An isoleucine on a target strand lay at the heart of this site, offering its backbone for hydrogen bonds and its side chain for nonpolar contact. The target was the autoproteolytic subunit of translesion error-prone DNA polymerase V from Spirochaetales, possibly just one domain of it, and the binder was a nanobody. All structures and binding effects were computed, not measured.

Target sequence: MISESPVIICGFPSPAQDYTESSLDFNTYLDVRRPSVYALRAKGVSMIGAGIYPEDIILVDKAKQAHHGSLVVACIDGSFTLKRLFLKPKVVLHPENPDYNDIVLEKDEELTIFGVVTAVVRKL

Starting nanobody, numbered sequentially rather than by an antibody scheme: QVQLQESGGGLVQAGGSLRLSCAASGSSVSDNNVTWYRQAPGKQREWVATMQVVIPDRYASSVEGRFTLSRDNAKNTVYLQMNSLKPEDTAVYYCNLQAPLQQYWGQGTQVTVSS

A model of the two together, with the target as the first chain:
Amino acid sequence: MISESPVIICGFPSPAQDYTESSLDFNTYLDVRRPSVYALRAKGVSMIGAGIYPEDIILVDKAKQAHHGSLVVACIDGSFTLKRLFLKPKVVLHPENPDYNDIVLEKDEELTIFGVVTAVVRKL
Amino acid sequence: QVQLQESGGGLVQAGGSLRLSCAASGSSVSDNNVTWYRQAPGKQREWVATMQVVIPDRYASSVEGRFTLSRDNAKNTVYLQMNSLKPEDTAVYYCNLQAPLQQYWGQGTQVTVSS
């Protein structure tokens, strides 16, 4: 439960406030125990504009519906690729890095989505 | 171990209908993407339709409106209902299940549409 979590204000110092809550169970918070949720390791830099860096752990739910703007893992030629999915006006798999090009899909082209990204986990 | 068995192929006159089945064992058809492909002699394998969870089912434009995917969870089987069949639909039809670690293929079922 984190709906009333403590807030850390970055910038000018302010008096600290103690917002005591129940301990956070990250497995529950991140839905990790659901059988549809998979952990994948990100490779490459095509998504750094979305705050996803190489070696990040990506939680992917293969039972979750995607919508326009969802971050997804797509299957292309047997390989997984991490992209932003746009559905309108055309189906586009968009990298979040200006050095990479969109993959624009025509209606006749196969598109298979493995799942929707629900979290990025990075240990510092 | 995931295994897939296609059935329901055969010879049919143009304009007719067939229903293909892809029965799965070792994995659930409701939890995974299930795709139909077809391959005519001397041609590359062609995508036909995909039943998937994360986005709506998709159909190749050559079959859209004529072919319909459905599923029977109790039998762990995906169906491809093929209506208004054309000679161009003649091919071996394969089902594919995309599980998290790898894809699985059936052996295929022959569909022949006579003019």

Each trial was compared with the parent sequence, the best design up to that point.

Trial 1 made the change Arg58→Glu in CDR2, where arginine hydrogen-bonded to the backbone of target Glu109 and rested on Leu111. Predicted affinity was far lower, and no reliable pose emerged. The new carboxylate was probably repelled by the target's acidic stretch of Glu106, Asp108, Glu109 and Glu110.

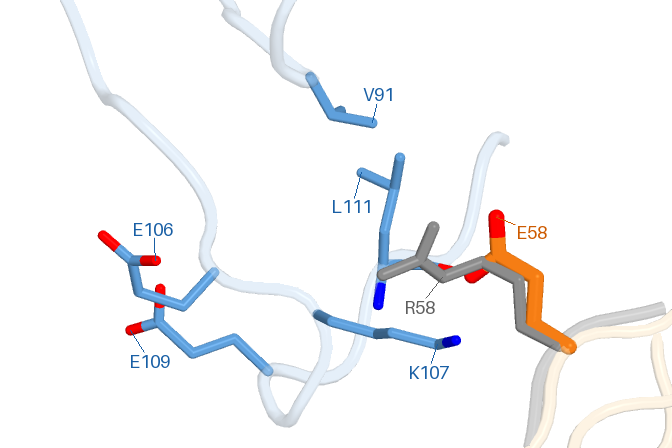
Arg58→Glu laid onto the parent pose, with the old side chain gray, the new one orange, and target residues including Glu106, Glu109 and Leu111 blue. Dashes in these pictures mark polar contacts in a single prediction; the text counts only contacts that most of the models share.

In trial 2, Ile55→Thr altered a CDR2 side chain lying against target Leu111 and Ile113. The variant ranked far worse and could not be placed with confidence. Threonine was likely too small and polar for this hydrophobic patch.

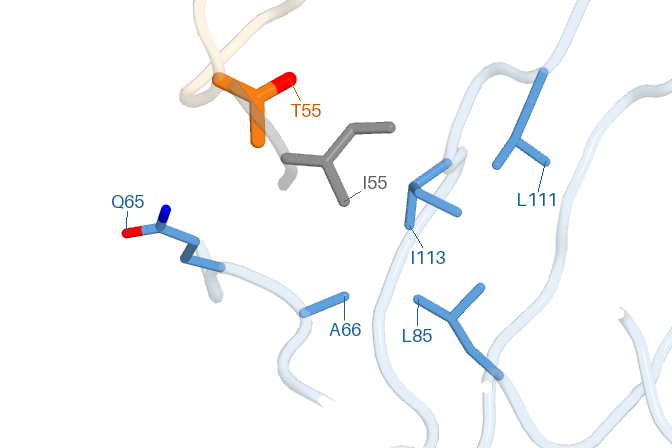
Ile55→Thr beside target Leu85, Leu111 and Ile113.

Trial 3 introduced Pro100→His in CDR3, where proline touched target Tyr38 and Phe114. The change was predicted to be harmless but no help, and was not kept. Histidine only grazed Tyr38, while binder Leu101 reached target Phe80 and Phe114, perhaps offsetting the loss.

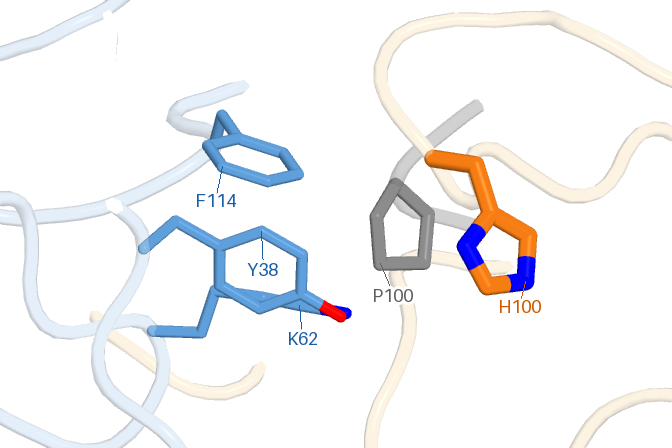
Pro100→His with target Tyr38, Lys62 and Phe114.

Trial 4, Val53→Trp, replaced a CDR2 residue that contacted target Ala63 and hydrogen-bonded through its backbone to Gln65. It ranked about the same, and the parent sequence stayed. The nanobody adopted a different pose, with tryptophan against target Ala39, Leu40, Arg41 and Ile57, so this said little about room in the original one.

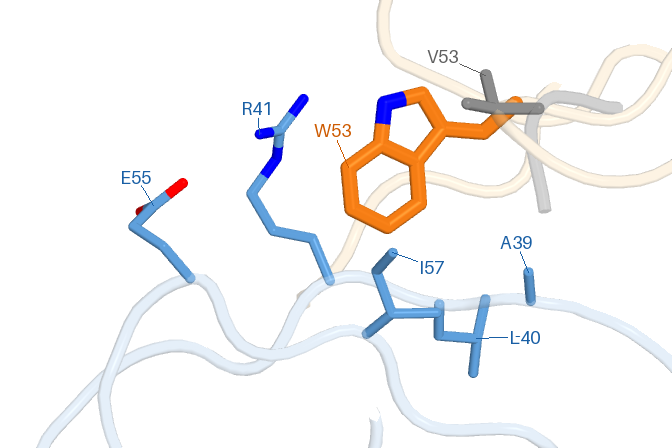
Val53→Trp near target Ala39, Leu40, Arg41 and Ile57, with the old binder laid onto the new pose.

Trial 5 combined Asn32→Trp in CDR1 with Val53→Phe and Val54→Phe in CDR2. Asn32 had hydrogen-bonded to target Lys62, and Val53 had met Ala63 and Gln65. Val54 had paired backbones with target Ala66 while nestling among Lys62, Ile113 and Gly115. The design was predicted to bind far worse and had no convincing pose. Three aromatic side chains may have crowded the site, though none could be blamed individually.

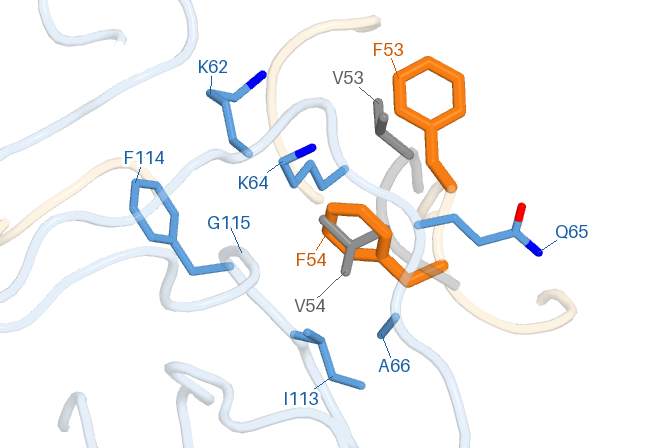
Val53→Phe and Val54→Phe near target Lys62, Gln65, Ala66 and Ile113.

Trial 6 brought together Asn33→Pro, Val54→Thr and Leu101→Phe. In CDR1, Asn33 had touched target Thr112 and hydrogen-bonded to the Ile113 backbone. Val54 had sat by target Ala66 and Ile113, while Leu101 in CDR3 had no lasting partner. The combination ranked better and became the parent sequence. Pro33 stayed on Thr112 but gave up the bond to Ile113, whose backbone now bonded to binder Thr54. The Ala66 pairing survived, and Phe101 met target Tyr38 and Leu40. Added aromatic contact, a relocated hydrogen bond or a stiffer CDR1 could each have contributed.

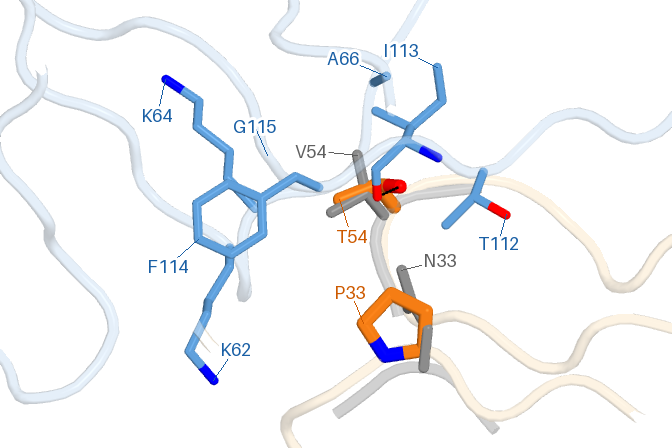
Asn33→Pro and Val54→Thr with target Ala66, Thr112, Ile113 and Gly115.

Trial 7 tested Thr35→Tyr at a CDR1 position that only brushed target Glu110 and Thr112. The change was predicted to be very harmful, leaving no dependable pose. Light contact need not mean spare room, and the ring probably did not fit.

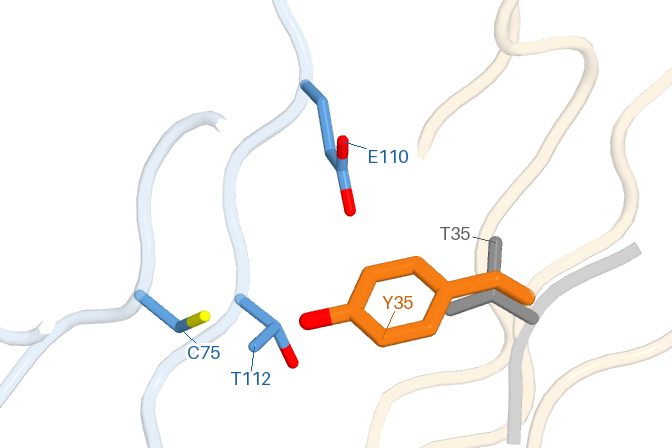
Thr35→Tyr near target Cys75, Glu110 and Thr112.

Asp31→Gln, Thr50→Leu and Pro100→Ser, one in each CDR, made up trial 8. The Asp31 backbone had bonded to target Lys62, Thr50 had skimmed target Glu110 through Thr112, and Pro100 had leaned on target Tyr38 and Phe114. Predicted affinity was much lower, with the pose unresolved. Crowding at position 50 or loss of the proline's packing were plausible causes, but the changes were not separated.

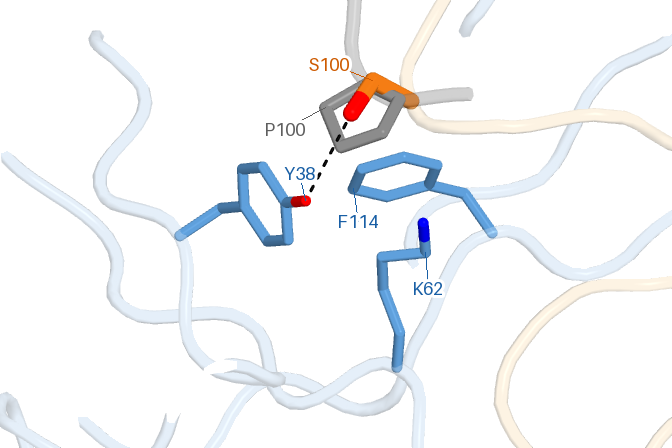
Pro100→Ser with target Tyr38, Lys62 and Phe114.

In trial 9, Pro33→Asp replaced the ring resting on target Thr112. The variant ranked far worse and found no trustworthy placement. Since the similarly sized asparagine had been accommodated here, negative charge beside the target strand was the likelier problem.

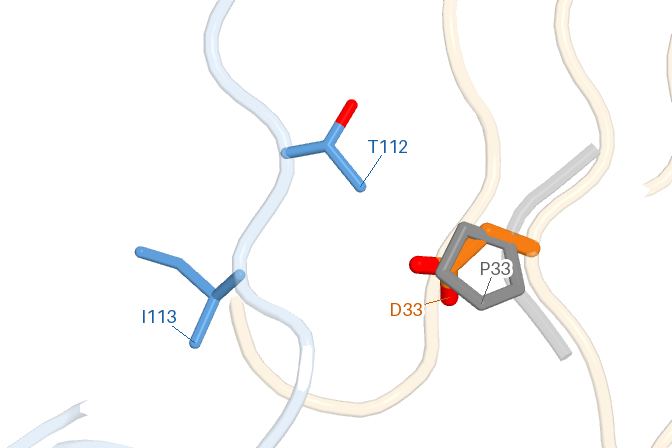
Pro33→Asp beside target Thr112 and Ile113.

Trial 10 joined Asp31→Ile, Gln52→Tyr and Thr54→Val. All three old residues made hydrogen bonds to the target: Asp31 to Lys62, Gln52 of CDR2 to the Leu111 and Ile113 backbones, and Thr54 to the Ala66 and Ile113 backbones. This design was predicted to bind much worse, and its pose was uncertain. Valine had served at position 54 before, so suspicion fell more on tyrosine, which could hardly reproduce the glutamine amide's bonding, though that change was never tested alone.

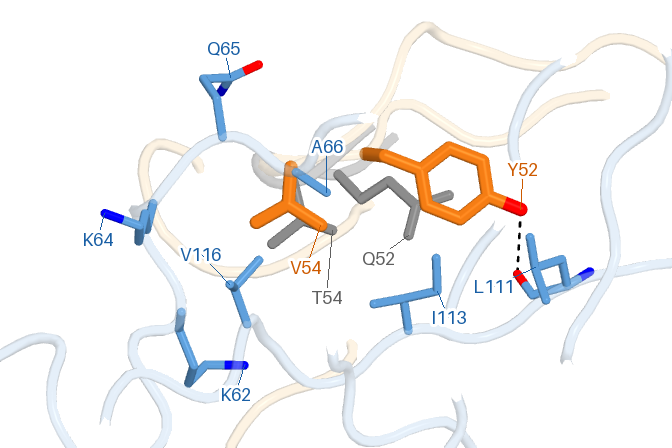
Gln52→Tyr and Thr54→Val with target Ala66, Leu111 and Ile113.

Trial 11 made the change Ile55→Phe, at the contact with target Leu111 and Ile113. Predicted affinity was higher, and this variant became the parent sequence. The ring kept both partners and added target Leu85 and Leu87, probably filling the hydrophobic pocket more completely. Nearby, binder Thr54 settled against target Ala63, Lys64 and Gln65 and lost its bond to Ile113, while binder Val53 released Ala63 and Gln65.

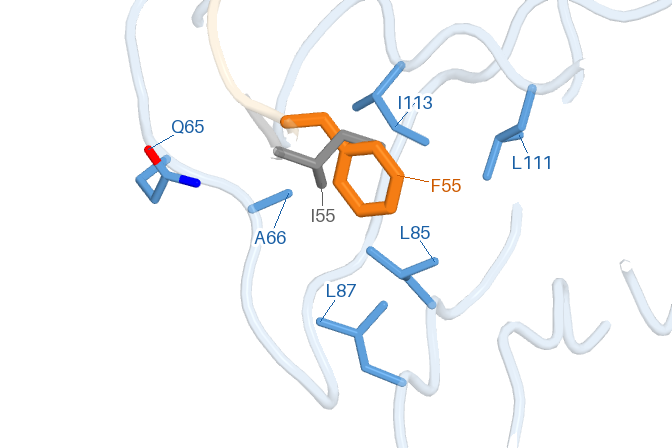
Ile55→Phe among target Leu85, Leu87, Leu111 and Ile113.

In trial 12, Phe55→Tyr added a hydroxyl to the ring in that pocket. The design ranked worse. Tyrosine touched the same residues, and although hydrogen bonds appeared elsewhere, binder Arg58 lost one to the target Lys107 backbone. Burying a polar group among aliphatic side chains was the likely cost.

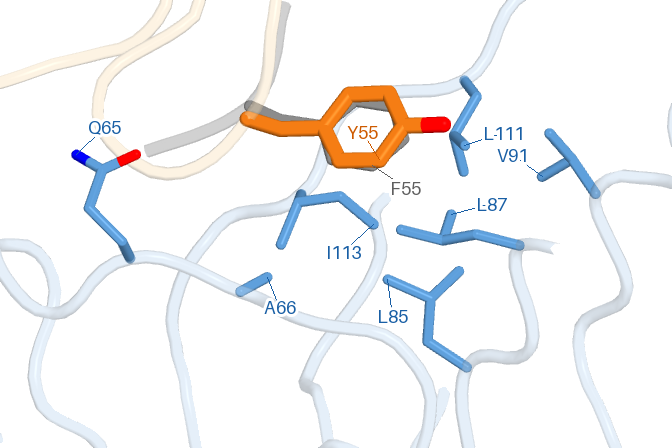
Phe55→Tyr among target Leu85, Leu87, Val91, Leu111 and Ile113.

Trial 13, Phe101→Val, shrank the CDR3 side chain lying on target Tyr38. It was predicted to be harmful. Valine held no persistent contact, and the binder also lost the Thr54 pairing with target Ala66 and a Pro100 contact with target Lys62. Valine seemed too short to reach Tyr38, which the original leucine had not steadily engaged either.

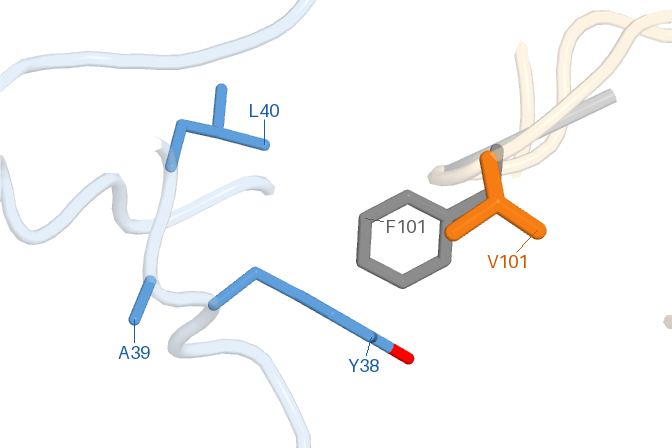
Phe101→Val near target Tyr38, Ala39 and Leu40.

Trial 14 placed Gln103→Glu at a CDR3 position in faint contact with target Gly78. The variant was predicted to bind far worse. Glutamate had no stable partner, binder Gln98 left target Cys75, and Phe101 left target Tyr38. The charge may have displaced CDR3, but the old residue's slight contact did not explain so large an effect.

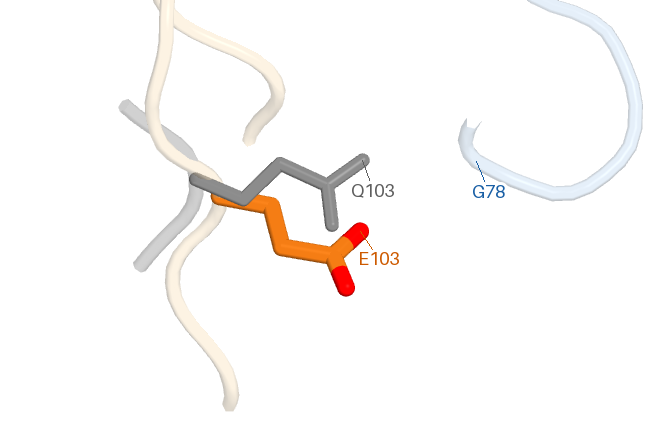
Gln103→Glu beside target Gly78.

In trial 15, Thr54→Asp changed a residue that lay along target Ala63 through Gln65 and used its backbone to bond to Gln65 and Ala66. It ranked much worse, without a credible pose. A carboxylate probably could not afford to shed its water in a snug position that had accepted valine and threonine.

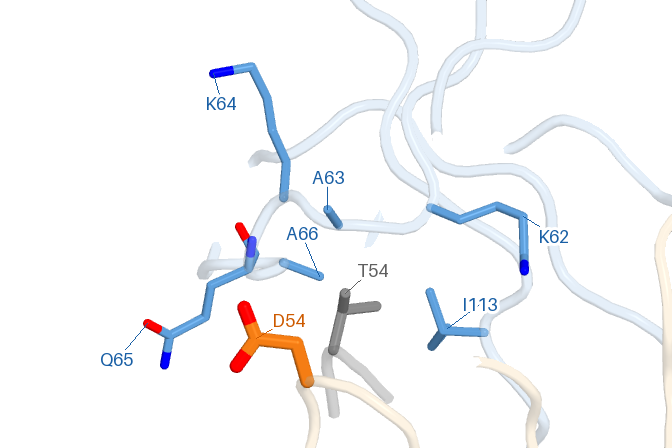
Thr54→Asp with target Lys62 through Ala66 and Ile113.

Trial 16 combined Val53→Tyr, Phe55→Tyr and Arg58→Leu. Val53 had by then only grazed target Lys62, and Phe55 had occupied the pocket. Arg58 had lain on target Leu111 and bonded to the backbones of Glu106, Lys107 and Glu109. Predicted affinity was far lower, and no clear pose formed. Tyr55 alone had cost less, suggesting further damage from the other changes, plausibly because leucine could not replace arginine's hydrogen bonds.

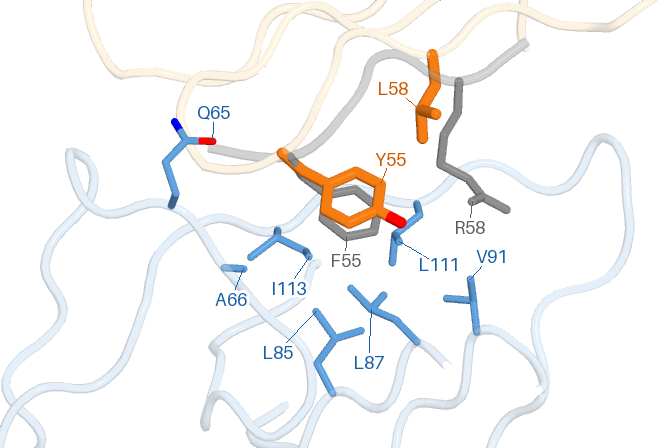
Phe55→Tyr and Arg58→Leu near target Leu85, Leu87, Val91 and Leu111.

Trial 17 applied Val53→Ile, Thr54→Ser and Arg58→Gly, the first two along the target's Lys62 to Ala66 loop and the third at its acidic loop. The set was predicted to be very harmful. Ile53 bonded to target Gln65 and Ser54 to target Ala66 and Ile113, but Gly58 made no lasting contact, and CDR3 lost packing from Pro100 to Lys62 and from Phe101 to Tyr38. Removal of arginine was a likely cause, consistent with its other replacements, though not isolated here.

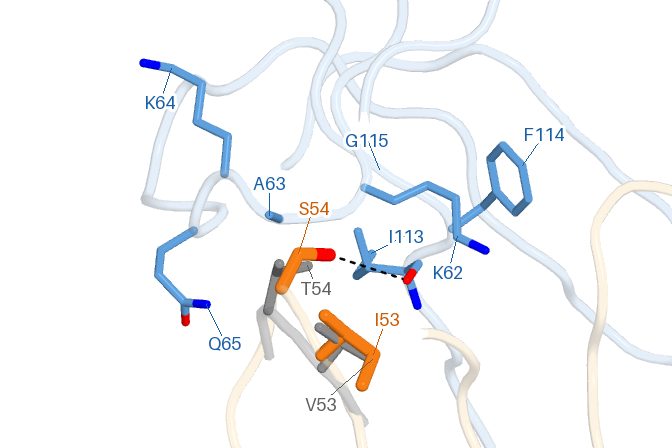
Val53→Ile and Thr54→Ser with target Lys62 through Gln65 and Ile113.

The best design came from trial 11 and carried Asn33→Pro, Val54→Thr, Ile55→Phe and Leu101→Phe. It ranked far better than the start, with moderate confidence in its predicted interface.

Final sequence: QVQLQESGGGLVQAGGSLRLSCAASGSSVSDNPVTWYRQAPGKQREWVATMQVTFPDRYASSVEGRFTLSRDNAKNTVYLQMNSLKPEDTAVYYCNLQAPFQQYWGQGTQVTVSS

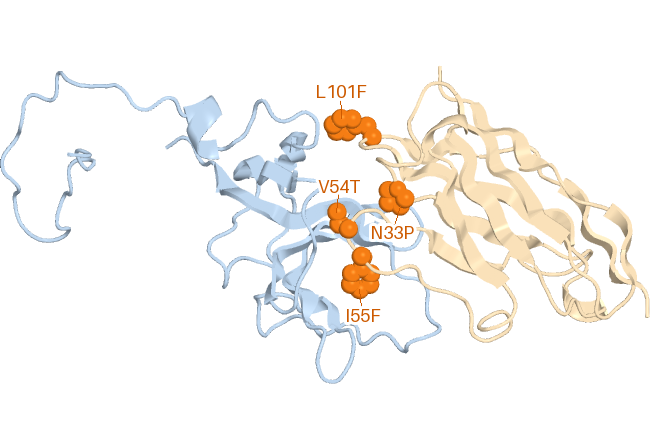
The whole final complex, with the target pale blue, the binder pale orange and side chains that differ from the start as orange spheres.

Overall, the predictions favored an interface built around CDR2. They preferred phenylalanine at 55 for the pocket of target Leu85, Leu87, Leu111 and Ile113, arginine at 58 for the acidic loop's backbone, and a small neutral residue at 54 beside target Ala66. In CDR3, they favored an aromatic ring at 101 against target Tyr38. Gln52 and Pro33 engaged the target strand, though their own benefit was less firmly established. Framework Tyr37, Trp47, Ser61 and Glu64 met target Lys107 through Glu110 and were never varied.

The predictions disfavored new negative charge at binder positions 33, 54, 58 and 103, a polar group at 55, a bulky ring at 35 and a short side chain at 101. Every design that gave up Arg58 ranked far worse.